User: The target is tRNA threonylcarbamoyladenosine biosynthesis protein TsaE, from unclassified Candidatus Dependentiae.

Target sequence: MKIFFELKDLDKIIKEYILPFMNKKKIFLFKGALGVGKTTLIKQIMKNCGIKELITSPTFNYVNNYKSEKNVDFYHFDLYRLDSQDSFLNLGFDEYLYKKNSYSFIEWPDVIHNITNNIELRDEICFLELSFIDNNFEKRMLVIS

Starting minibinder: MPPSEMTVEELMAEFESVIKESLSPELYERHMANLRAAVRALAGNRAELQAELADDVESAREFREEQRRERQQ

Reply: All structures and binding effects here are computed, not measured.

User: In the binder, E52 contacts target S57, T59 and F60, and D56 contacts target T56 and S57. What do E52L and D56P do together?

Reply: They are predicted to be damaging, and no reliable binding arrangement emerges. Both remove hydrogen-bonding groups, and proline may distort the binder's helix 3.

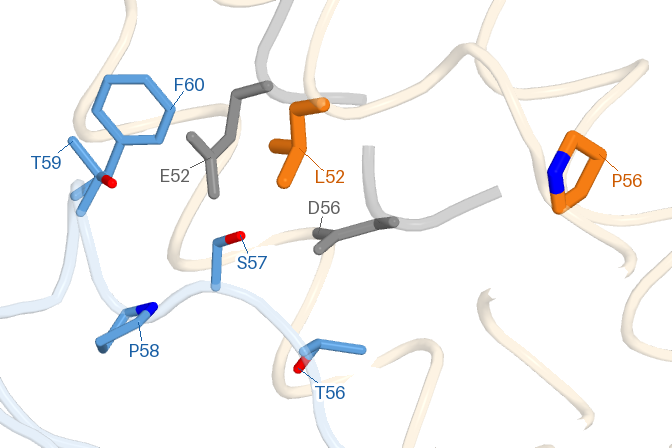
E52L and D56P overlaid on the parent's pose near target T56, S57 and F60, with old side chains gray, new ones orange and target residues blue. The close-ups each come from a single predicted structure, whose polar contacts are dashed; a bond that most other predictions lack is treated as absent in the text.

User: What about E52K, replacing the glutamate that hydrogen-bonds to target S57 and T59?

Reply: It is predicted to be tolerated, and the parent sequence stays. Lysine rests against target S57 without those bonds, suggesting they are dispensable.

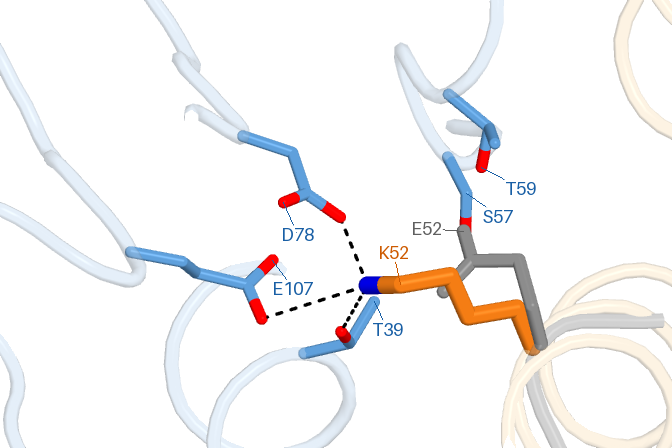
E52K near target S57 and T59, with the parent overlaid on the new pose.

User: Binder N34, in helix 2, grazes target N61 and N64. And N34R?

Reply: Predicted affinity holds level, so it is not adopted. Arginine only brushes target T56 and N64, probably too lightly to matter.

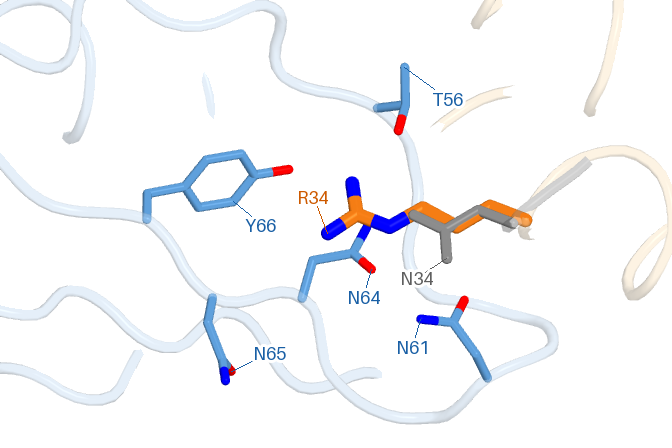
N34R near target T56, N61 and N64.

User: Binder L27 skims target E53, while binder E66 forms a salt bridge with target K47. How do L27F and E66D fare?

Reply: The modelled interface deteriorates, leaving the binder's placement uncertain. The shorter aspartate may not reach the lysine, though either mutation could be responsible.

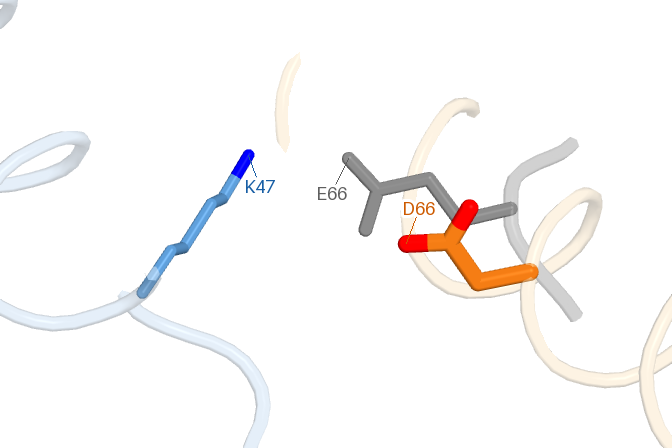
E66D beside target K47.

User: Binder R30 pairs with target E53, and binder L42 lies against target F60 and R81. What about R30K with L42V?

Reply: They are predicted to be tolerated, but are not kept. Lysine preserves the salt bridge and valine still reaches target F60, perhaps enough despite losing target R81.

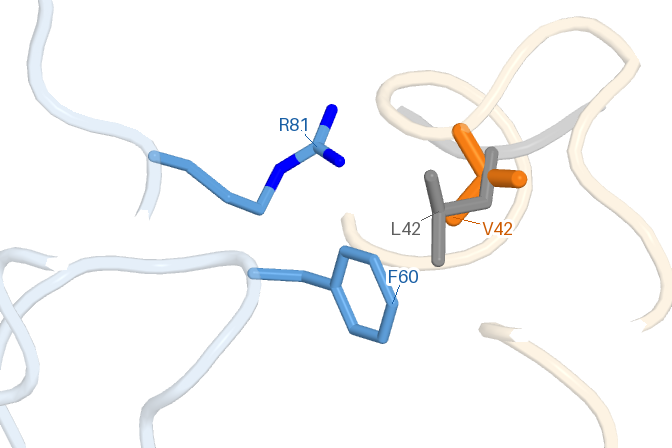
L42V beside target F60 and R81.

User: And A41P, where the binder's alanine lightly touches target F60 and R81?

Reply: Predicted affinity is about the same, so the parent sequence stands. Proline makes no lasting target contact, but binder L49 now meets target F60, possibly compensating.

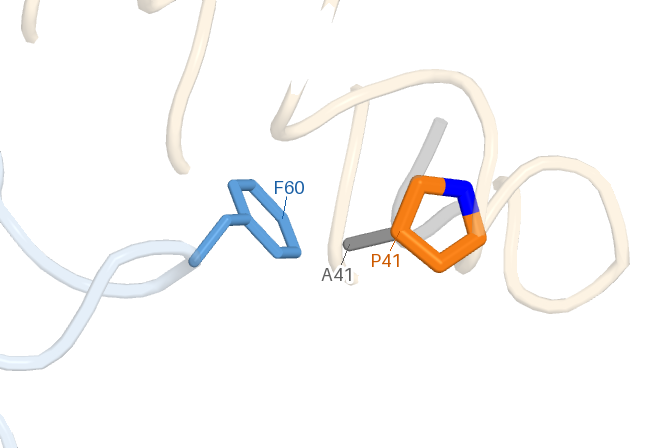
A41P near target F60.

User: In helix 1, binder F15 rests on target T56, while binder E21 has no stable target partner. What follows from F15L with E21G?

Reply: Predicted affinity falls, with no dependable model of the complex. Leucine may fill less space, or glycine may loosen the helix.

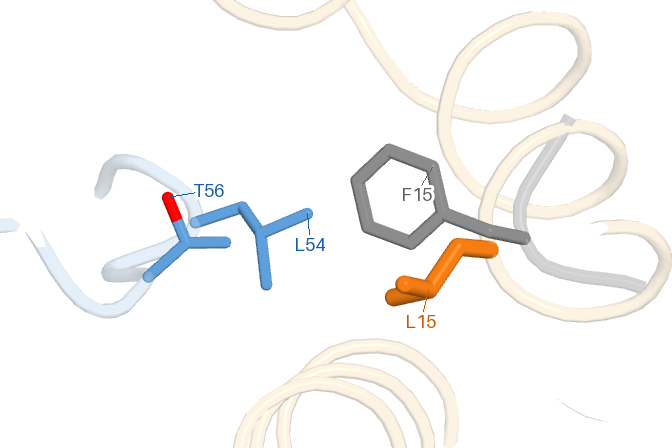
F15L near target L54 and T56.

User: Binder S59 hydrogen-bonds to target K43, and binder N34 grazes target N61 and N64. What about N34H with S59Q?

Reply: The pair is predicted to be damaging, and the binder finds no clear placement. Glutamine might crowd the serine's site, but the two effects cannot be separated.

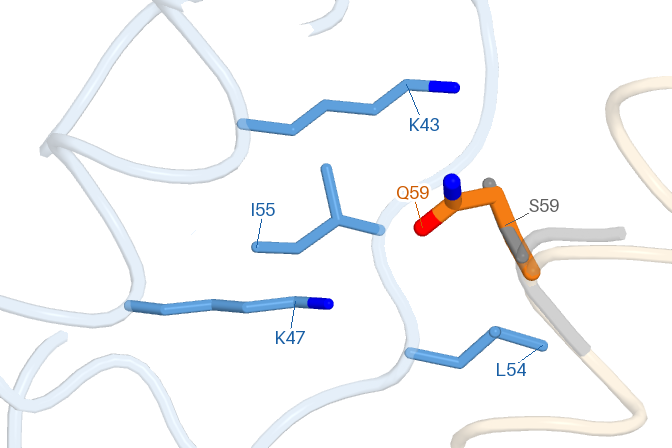
S59Q near target K43, L54 and I55.

User: Binder S17 has no lasting target contact, and D55, in helix 3, just reaches target K43. What do S17A and D55Y do?

Reply: The modelled interface improves, and this design becomes the parent sequence. The alanine makes no steady contact, while tyrosine lies across target T39, K43, T56 and S57 and hydrogen-bonds to the T39 backbone. Covering this patch may outweigh losses elsewhere, including binder R30's salt bridge.

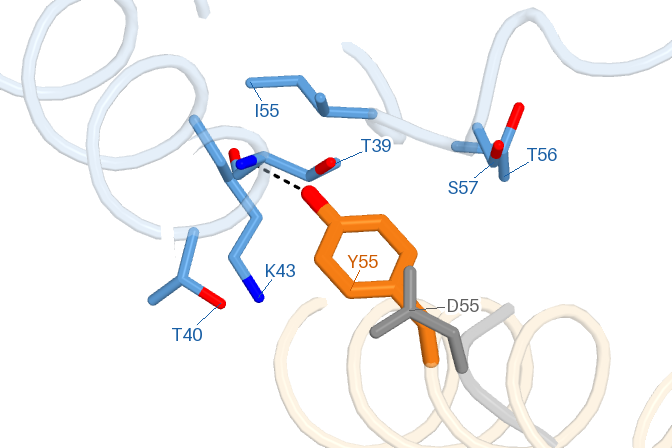
D55Y among target T39, K43, T56 and S57.

User: Binder D56 hydrogen-bonds to the target's S57 backbone, and binder S59 to target K43 and the I55 backbone. How about D56A with S59D?

Reply: Predicted affinity falls, and no convincing complex emerges. Alanine cannot make the side-chain hydrogen bond, and aspartate may be a poor substitute for serine's hydroxyl.

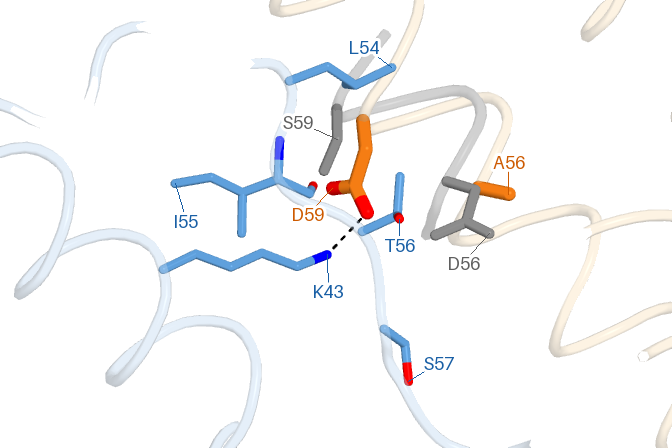
D56A and S59D near target K43, I55 and S57.

User: Binder H31 and F63 both rest on target L54, the latter also on target E53. What about H31F with F63W?

Reply: Together they are predicted to be damaging. Phenylalanine adds contact with target T56, and tryptophan a hydrogen bond to the target's K52 backbone, while binder S59 loses its bond to target K43. These contacts do not clearly explain the decline.

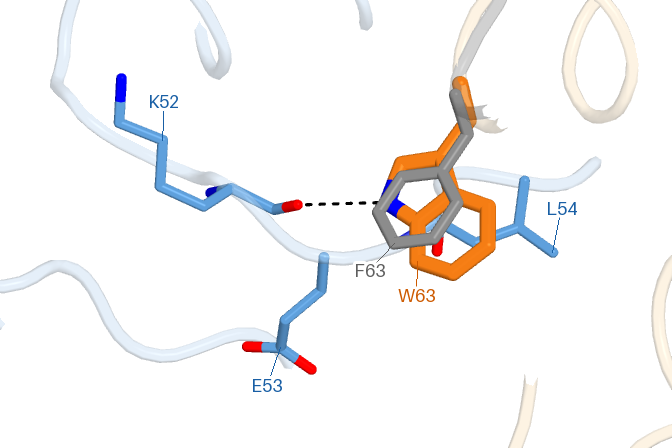
F63W beside target K52, E53 and L54.

User: Binder Y55 covers target T39, K43, T56 and S57. What does Y55Q do?

Reply: The modelled interface deteriorates. Glutamine only skims target T39 and K43, suggesting that a flexible polar chain cannot replace the ring's broad face.

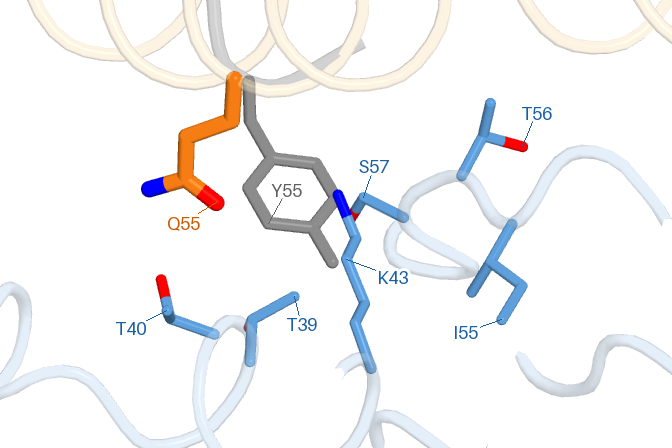
Y55Q among target T39, K43, T56 and S57.

User: And Y55D, returning that same tyrosine to aspartate?

Reply: Predicted affinity falls. Aspartate forms a salt bridge with target K43 but gives up the ring's packing. Since binder A17 remains, this points to tyrosine as the source of the earlier gain.

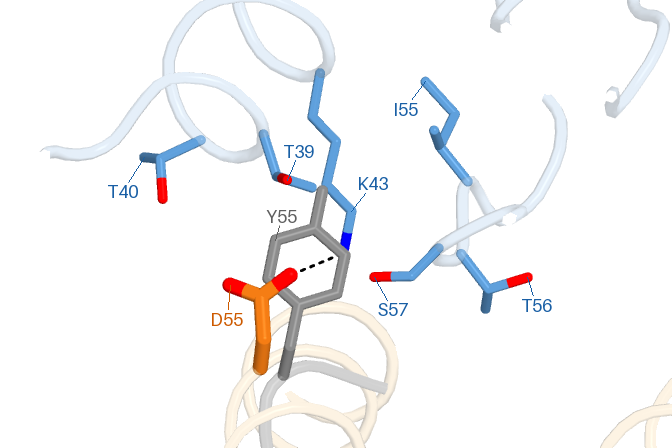
Y55D among target T39, K43, T56 and S57.

User: What if Y55D comes with A51D, at a binder position without steady target contact?

Reply: That is also predicted to be damaging. Binder D51 finds no partner, and D55 again pairs with target K43, so the missing ring is the likely cause.

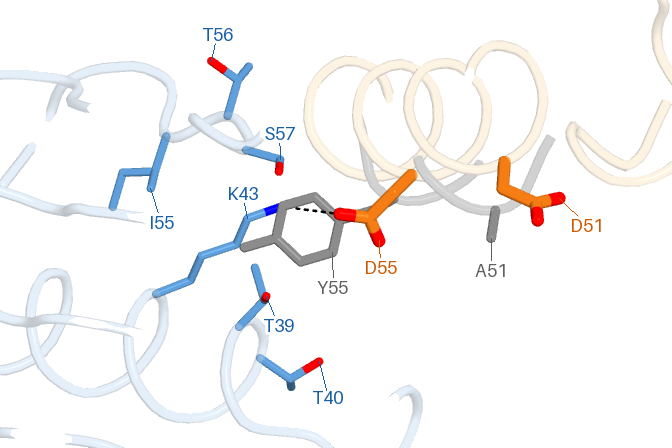
Y55D and A51D with target T39, K43, T56 and S57.

User: Binder E52 still hydrogen-bonds to target S57 and T59. How does E52K fare in the current parent sequence?

Reply: Here it is predicted to be advantageous, and it is carried forward. Lysine hydrogen-bonds to the target's S57 backbone and lies against target F60. The same mutation was neutral earlier, so its benefit may depend on binder Y55, one helical turn away.

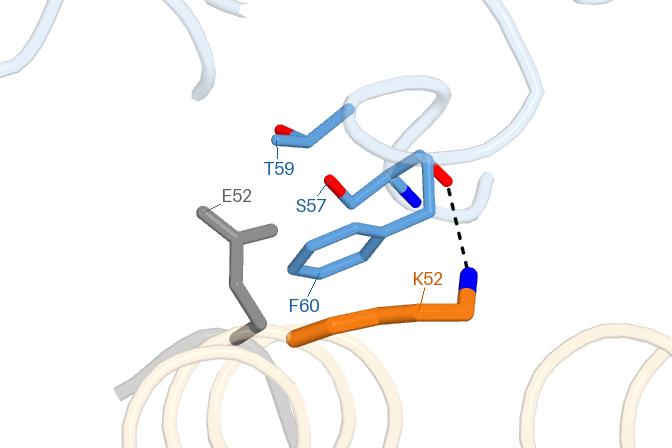
E52K beside target S57, T59 and F60.

User: Binder Y55 now touches target T39, T56 and S57, and still hydrogen-bonds to the T39 backbone. What about Y55F?

Reply: Predicted affinity rises sharply, making this the parent sequence. Phenylalanine loses the hydrogen bond but keeps the packing and adds target K43, while binder E62 gains a salt bridge with target K47. Without a hydroxyl to accommodate, the ring may settle better against the nonpolar parts of these side chains.

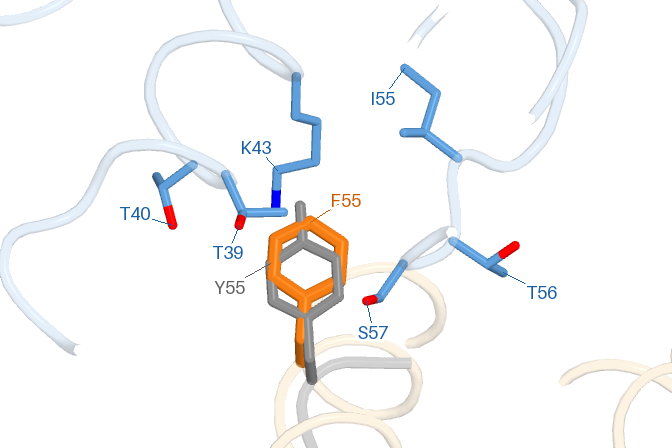
Y55F among target T39, K43, T56 and S57.

User: And F55I, replacing the ring that spans target T39, K43, T56 and S57?

Reply: The modelled interface deteriorates severely. Isoleucine merely grazes target T39. Hydrophobicity alone seems insufficient, as the branched chain lacks the ring's reach and flat face.

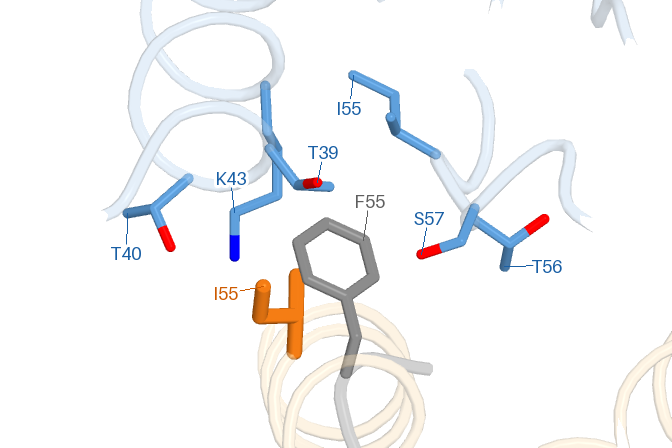
F55I among target T39, K43, T56 and S57.

User: Which design is best overall?

Reply: The one carrying S17A, E52K and D55F, with a confidently modelled interface and predicted affinity far above the starting design's.

Final sequence: MPPSEMTVEELMAEFEAVIKESLSPELYERHMANLRAAVRALAGNRAELQAKLAFDVESAREFREEQRRERQQ

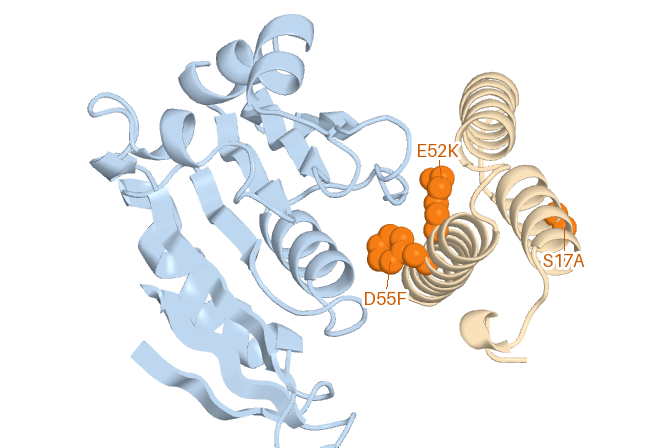
The final complex, with the target pale blue, the binder pale orange and side chains that differ from the start as orange spheres.

User: What does this target want from a binder?

Reply: The predictions most clearly favor an aromatic ring at binder position 55, preferably phenylalanine, against target T39, K43, T56 and S57. Alongside a ring, they favor lysine at binder position 52, reaching the target's S57 backbone and F60.

The best model also places binder F15, H31 and F63 around target L54, and nonpolar binder A38, A41 and L42 against target F60. Binder D56 and S59 hydrogen-bond to the target backbone. Acidic side chains meet the basic ones, with binder E48 at target R81, binder E62 at target K43 and K47, and binder E66 at target K47.

The predictions disfavor aspartate, glutamine and especially isoleucine at binder position 55. They also suggest caution about replacing binder D56 or S59, shortening F15 or E66, or enlarging H31 and F63, though that evidence comes only from paired mutations.